# Reading a nanobody interface on a Nocardia monooxygenase

The surface this nanobody covers on the Nocardia antibiotic biosynthesis monooxygenase is largely helical, bordered by loops and strands, with hydrophobic and polar side chains mixed across it. Every structure and binding outcome here comes from prediction rather than experiment.

Target sequence: MPNIQLSAVIEIRPEFIADFERTVDDLTTAAAAEPGLLEYRIWRDRTDPHRFLILERYLDQQALDTHRALPTVQAFVTALPTWLAISSRAALHTTEEFGTIPLNTAVPTQS

Starting nanobody: EVQLVESGGGLVQAGGSLRLSCVASGISSTLYVMAWYRQPPGNERDWVATISSTEILYADSVKGRFTVSRDNAKNTLYLQMNSLEPEDTATYYCWDLLRFIWGQGTLVTVSS

Here is the predicted structure of the unmutated complex.
């Protein structure tokens, strides 16, 4: 079964940065205990300290549904619209196969 | 492909009421966390209200005057606006947290 990957580029209003970071730290800590949550990572944009990339990867739809039902996640998603600036966006992707691509491989010329 | 379409805006006198609707099309799933924002002329969008499965939250400026509701069977989000003030003049947008999409907006003009 394909994994489910979510990515969101979000911008947080300056006055809510501390609230956002504290909540995400708590979510990231709790994520270690979710067996179907395969990756949960937050990056800050190098050029805009108020922009973040959130990357989540789930074993399957059941794992995603379980994550979304957690009280901590419910509290986060309820508060998030208050914190967001207008430029935020997200995407939902599914994959048929999960793996990594070596970064030191030359540009493929033979596919 | 998901689209949100706001409607119900218009010109209204101060103290009046309007009901805005936001219809989601092109989706088969229920609405999850939805919000209303507004953009006054020449200003940035401001948060107005959020509705989730557990709570409804309002900006201080609209508490007691605005009410959010939804009809999941119709994929429709509503904003009932009462006791309107000139400061409520704005283009109103609905927003879907799960998909991070916006509607096209509906203009509300409150005259004094």
């Amino acid at each position: 079964m394909p994994n489910i990957q979510l990515s969101a580029v979000i911008e947080i209003r300056p006055e809510f940065i501390a609230d956002f970071e504290r909540t995400v730290d708590d979510l990231t800590t709790a994520a270690a205990a979710e067996p179907g949550l395969l990756e949960y990572r937050i990056w800050r944009d190098r050029t805009d300290p108020h922009r973040f990339l959130i990357l989540e990867r789930y074993l399957d739809q059941q794992a995603l549904d379980t994550h979304r039902a957690l009280p901590t996640v419910q509290a986060f998603v309820t508060a998030l619209p208050t914190w967001l600036a207008i430029s935020s966006r997200a995407a939902l992707h599914t994959t048929e196969e999960f793996g990594t691509i070596p970064l030191n491989t030359a540009v493929p010329t033979q596919s | 492909e998901v689209q949100l379409v706001e409607s119900g805006g218009g010109l209204v006198q101060a103290g009046g009421s309007l009901r805005l609707s936001c219809v989601a099309s092109g989706i088969s799933s229920t609405l999850y966390v939805m919000a209303w924002y507004r953009q006054p002329p020449g200003n940035e969008r401001d948060w107005v209200a959020t509705i989730s499965s557990t709570e409804i939250l309002y900006a201080d400026s609209v508490k007691g005057r605005f009410t959010v509701s939804r009809d999941n069977a119709k994929n429709t989000l509503y904003l009932q606006m009462n006791s309107l003030e000139p400061e409520d003049t704005a283009t109103y947008y609905c927003w879907d947290l799960l998909r991070f999409i916006w509607g096209q907006g509906t203009l509300v003009t409150v005259s004094s």

Residues are numbered sequentially along each chain, not by an antibody scheme. Each step makes one or two swaps in the binder and is compared with the reference, the best design so far.

## Step 1: T50->E

In the binder's CDR2, T50 only grazes target T78 and P81. What does glutamate do here?

Predicted binding is sharply reduced, and no reliable pose emerges. A charge is probably costly to bury beside these uncharged residues.

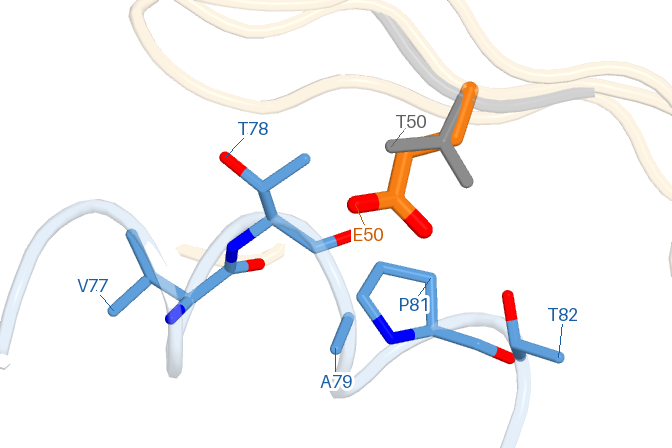
T50->E overlaid on the reference pose near target T78 and P81, with the old side chain gray, the new one orange and target residues blue. Throughout, dashed lines are the polar contacts of just the one model drawn; the text follows the consensus of the predictions, so the two can differ.

## Step 2: T50->Y

How does tyrosine fare in place of T50, at the same light contact with target T78 and P81?

The modelled interface deteriorates badly, with no dependable placement of the binder. The ring may be too large for the space.

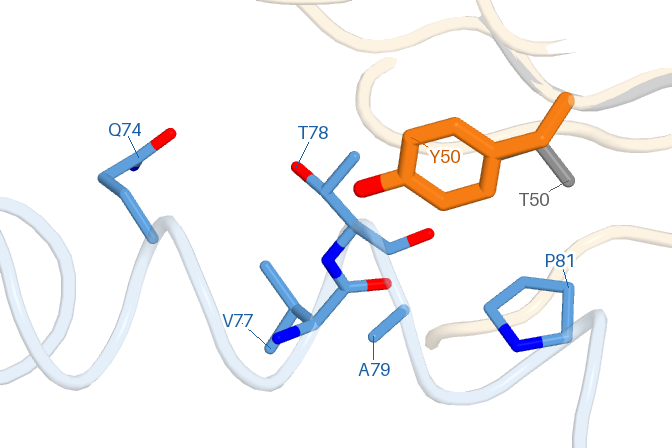
T50->Y overlaid on the reference pose near target T78 and P81.

## Step 3: F100->Q

F100, in CDR3, rests against target I10, S88, R89 and A90. What follows from a polar glutamine?

Predicted binding is reduced and the pose becomes uncertain. An amide is likely a poor substitute for a ring on this partly hydrophobic patch.

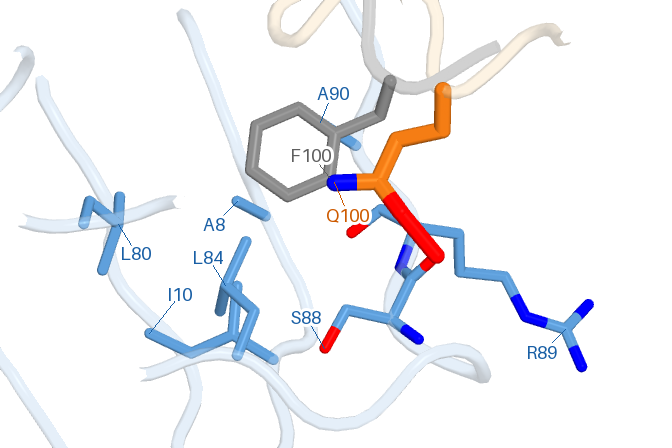
F100->Q near target I10, S88, R89 and A90.

## Step 4: Y32->W and E55->R

Y32 in CDR1 touches target V77, while E55 in CDR2 touches target T78. What happens with a larger ring and a reversed charge?

The modelled interface deteriorates, leaving no trustworthy pose. Either swap could be responsible.

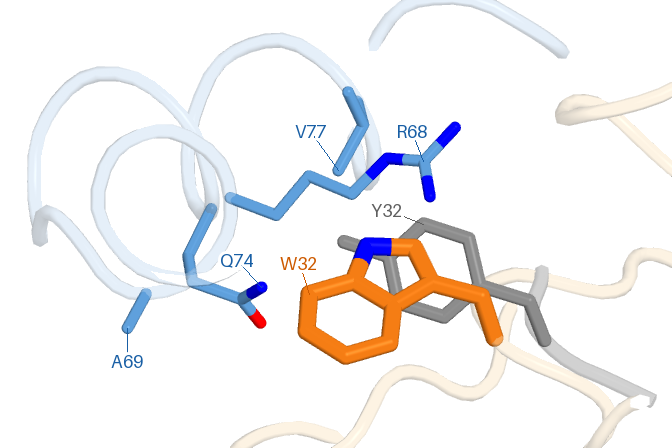
Y32->W near target R68, A69, Q74 and V77.

## Step 5: T50->V and L98->F

T50 skims target T78 and P81, and L98 in CDR3 leans on target R68. How do valine and phenylalanine compare?

Predicted binding is greatly improved, and this design becomes the reference. V50 settles against target T78 and P81. F98 reaches target R68, V73 and V77, and its backbone hydrogen-bonds to R68. Binder F100 adds target A91 and L92, although binder S52 loses its hydrogen bond to target T78. Fuller hydrophobic packing probably helps, but the credit belongs to the pair.

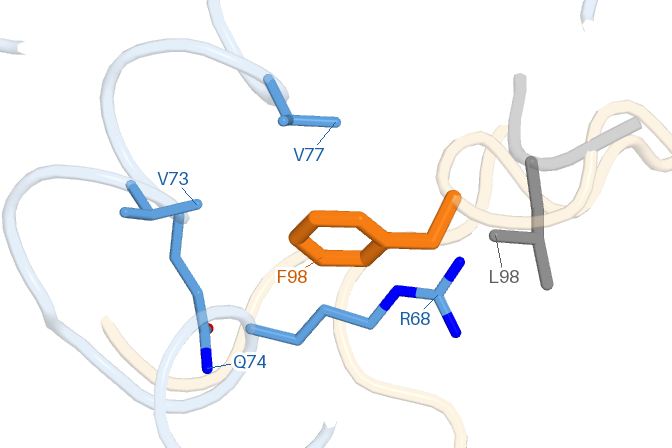
L98->F near target R68, V73 and V77.

## Step 6: F100->L

F100 now lies on target A90, A91 and L92. What does leucine make of this site?

Predicted binding is reduced. Of those contacts, L100 keeps only A90, suggesting that the patch needs reach as well as hydrophobicity.

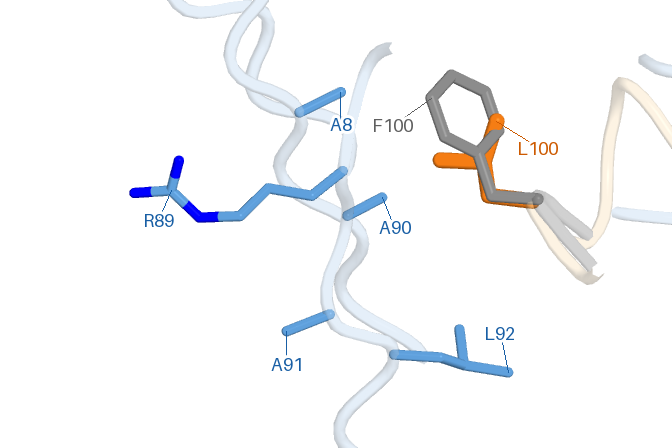
F100->L near target A90, A91 and L92.

## Step 7: F100->Y

And if the F100 ring, on target A90, A91 and L92, gains a hydroxyl?

The modelled interface deteriorates. Y100 retains target A90 and L92 but loses A91, and binder W95 leaves target L84. The hydroxyl may disturb how CDR3 sits.

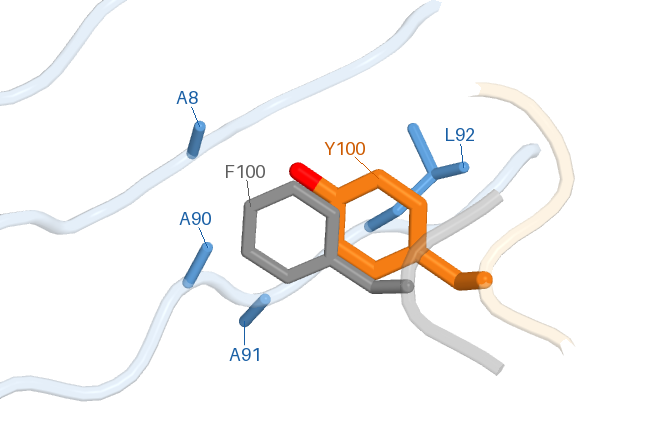
F100->Y near target A90, A91 and L92.

## Step 8: V50->I and S53->D

V50 contacts target T78 and P81. In CDR2, S53 hydrogen-bonds to target Q74 through both backbone and side chain. What do isoleucine and aspartate change?

Predicted binding is reduced. I50 keeps both partners and D53 only the backbone bond. The pose shifts, taking binder V33 off target Q74 and T78. Added bulk or added charge could be the cause.

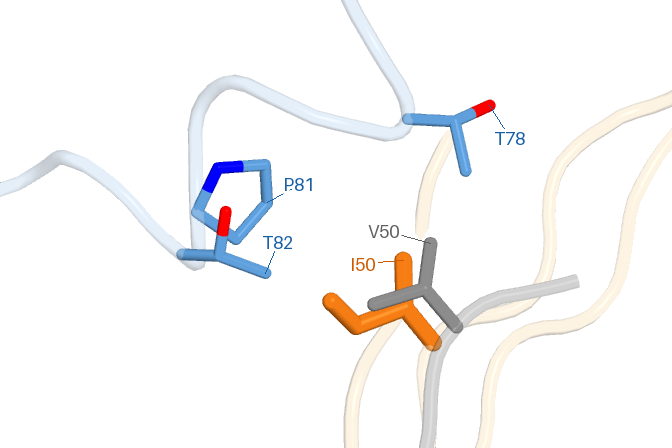
V50->I near target T78, P81 and T82.

## Step 9: S53->F

What if phenylalanine replaces S53, with its two hydrogen bonds to target Q74?

Predicted binding is essentially unchanged, so the reference stays. F53 keeps the backbone bond and lies against Q74. As the pose shifts, binder Y32 and S52 gain hydrogen bonds while binder V33 loses contacts, changes that may cancel out.

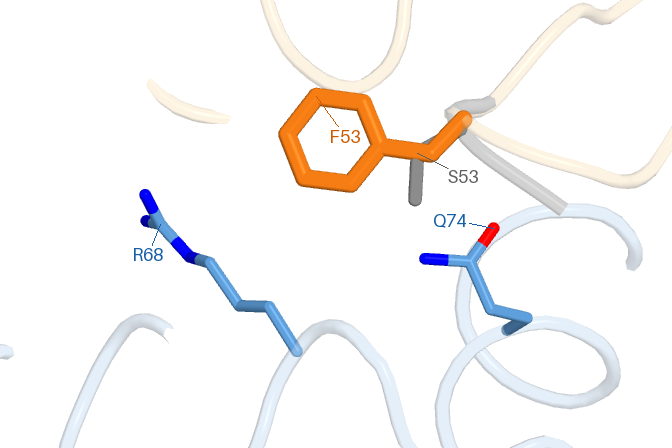
S53->F near target R68 and Q74, with the old binder overlaid on the new pose.

## Step 10: Y32->L

Y32 now touches target R68, A69 and Q74. How does the smaller leucine compare?

The modelled interface holds about level, and the swap is not kept. L32 touches only R68, so the other two contacts seem to matter little.

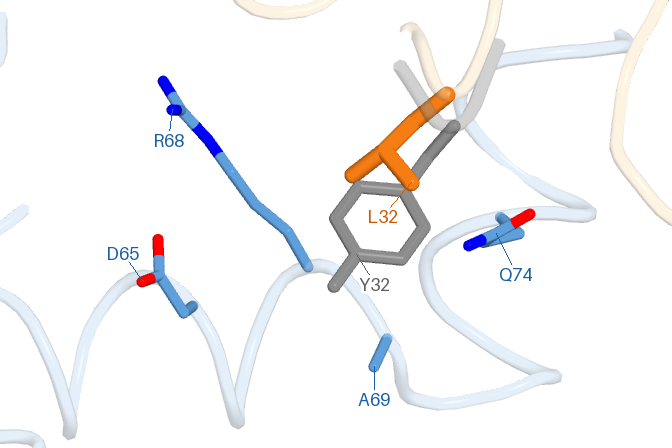
Y32->L near target R68, A69 and Q74.

## Step 11: L97->V

L97, in CDR3, sits against target V77 and P81. What comes of shortening it to valine?

The modelled interface improves greatly, making this the new reference. V97 keeps both partners. Binder Y37 and S52 gain hydrogen bonds to target S87 and T78 respectively, and binder W102 meets S87, though binder F98 loses its backbone bond to target R68. The shorter side chain may let its neighbours settle closer.

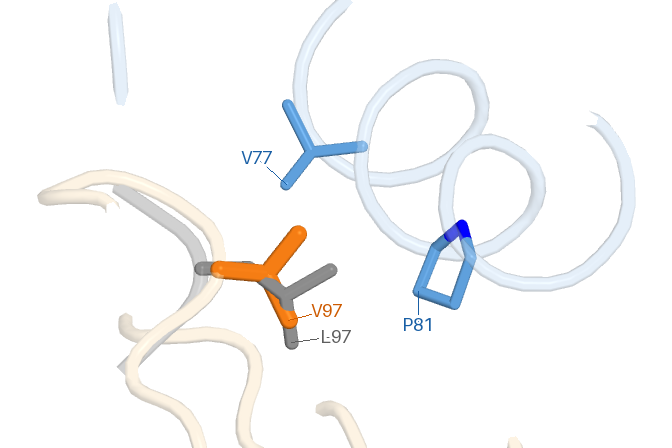
L97->V near target V77 and P81.

## Step 12: S52->R and F100->I

S52 hydrogen-bonds to target T78, while F100 spans target A8, I10, A90, A91 and L92. What do arginine and isoleucine do together?

Predicted binding is heavily reduced, with no credible pose. Arginine may crowd the helix and isoleucine may underfill the patch, but their effects cannot be separated.

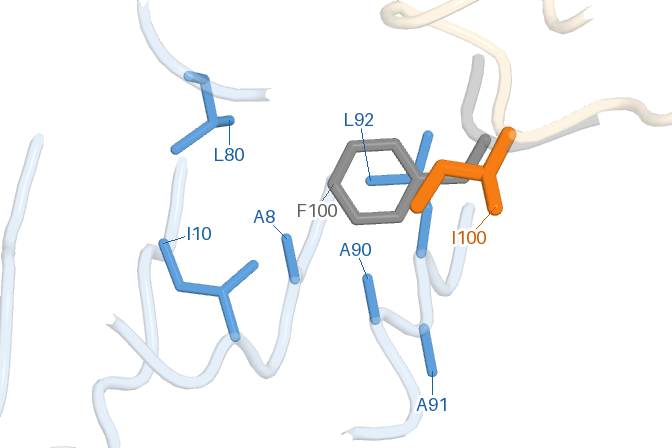
F100->I near target A8, I10, A90, A91 and L92.

## Step 13: W95->L

W95, at the base of CDR3, touches target L84. How does leucine perform?

The modelled interface deteriorates. L95 makes no lasting target contact, and binder F100 picks up target L84 while leaving A8 and I10. Tryptophan may both reach L84 and help position F100.

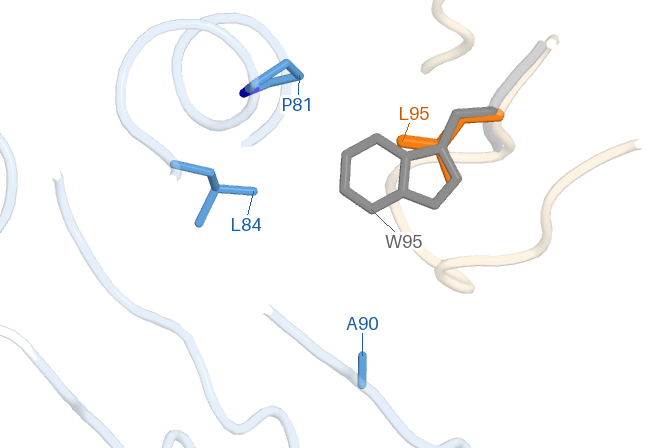
W95->L near target P81, L84 and A90.

## Step 14: V50->Y

With V50 resting on target T78 and P81, what does tyrosine do in the current reference?

Predicted binding is sharply reduced, and the binder finds no convincing position. As in step 2, crowding is the likely reason.

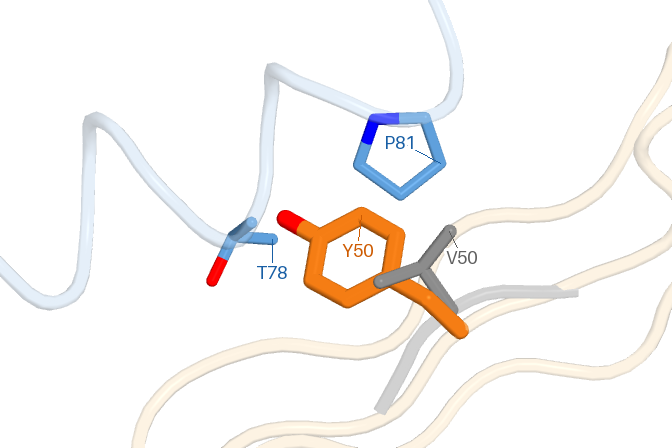
V50->Y overlaid on the reference pose near target T78 and P81.

## Step 15: L57->F and F98->L

L57 in CDR2 touches target T78, and F98 covers target R68, V73 and V77. What if they trade side chains?

Predicted binding is reduced. F57 still touches T78, but L98 misses V73, and binder E55 leaves T78. This fits a role for the ring at binder position 98, without isolating it.

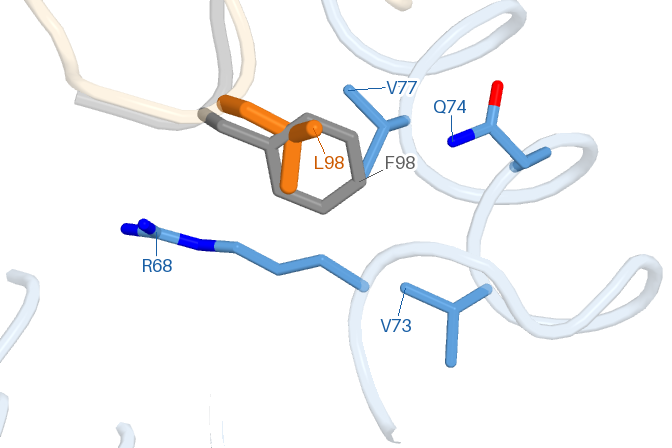
F98->L near target R68, V73 and V77.

## Step 16: W95->F

How does a smaller aromatic compare with W95 against target L84?

The modelled interface deteriorates. Like leucine, F95 has no stable target contact, which points to tryptophan's size rather than aromaticity alone.

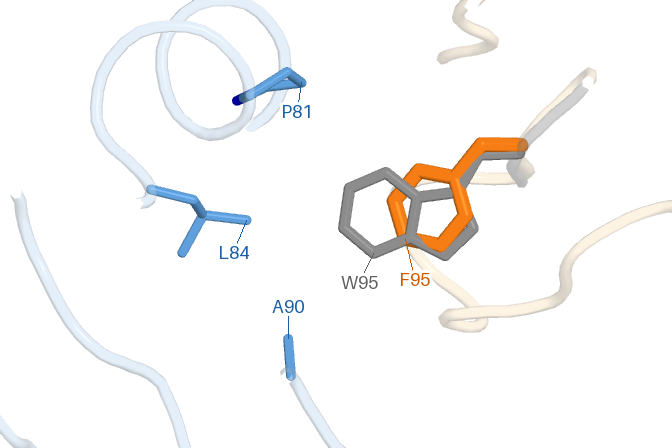
W95->F near target P81, L84 and A90.

## Step 17: S52->L

S52 hydrogen-bonds to target T78. What is the effect of leucine on its own?

Predicted binding is greatly reduced, and the pose is unresolved. Since step 5 succeeds despite losing this bond, bulk is the likelier problem.

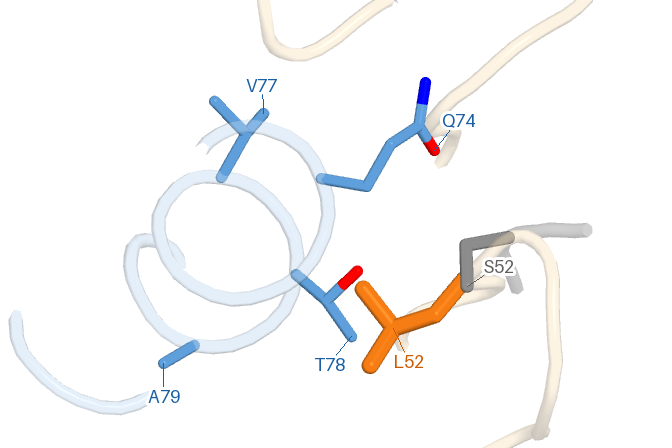
S52->L overlaid on the reference pose near target Q74, V77 and T78.

## What this target wants

The best design comes from step 11 and carries T50->V, L97->V and L98->F. Its modelled interface is confident, and predicted binding is greatly improved over the start.

Final nanobody: EVQLVESGGGLVQAGGSLRLSCVASGISSTLYVMAWYRQPPGNERDWVAVISSTEILYADSVKGRFTVSRDNAKNTLYLQMNSLEPEDTATYYCWDVFRFIWGQGTLVTVSS

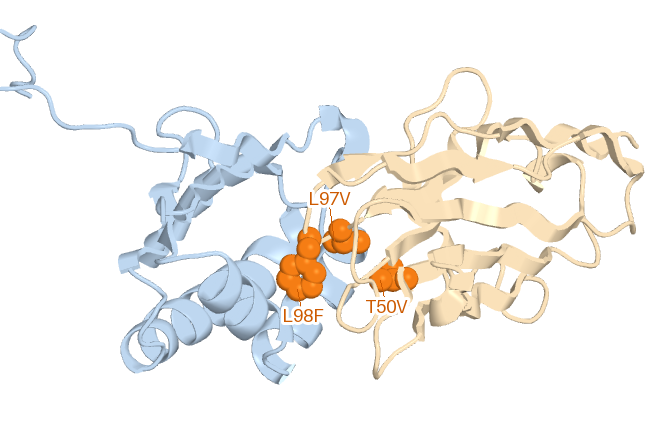
The final complex, with the target pale blue, the binder pale orange and side chains that differ from the start as orange spheres.

The predictions favor compact binder side chains against target V77, T78 and P81: valine at 50 and 97, and serine at 52. Larger rings suit the neighbouring patches, with binder W95 on target L84, binder F100 across target A8, I10 and A90 to L92, and probably binder F98 over target R68, V73 and V77.

The binder's framework also takes part, though no swap tests it: D46 forms a salt bridge with target R13, W47 covers target P81 and T82, and Y37 hydrogen-bonds to target S87. Binder positions 32 and 53 tolerate leucine and phenylalanine respectively.

In the binder, the predictions argue against glutamate or tyrosine at 50, bulk at 52, smaller residues at 95, and any of the replacements tried for F100.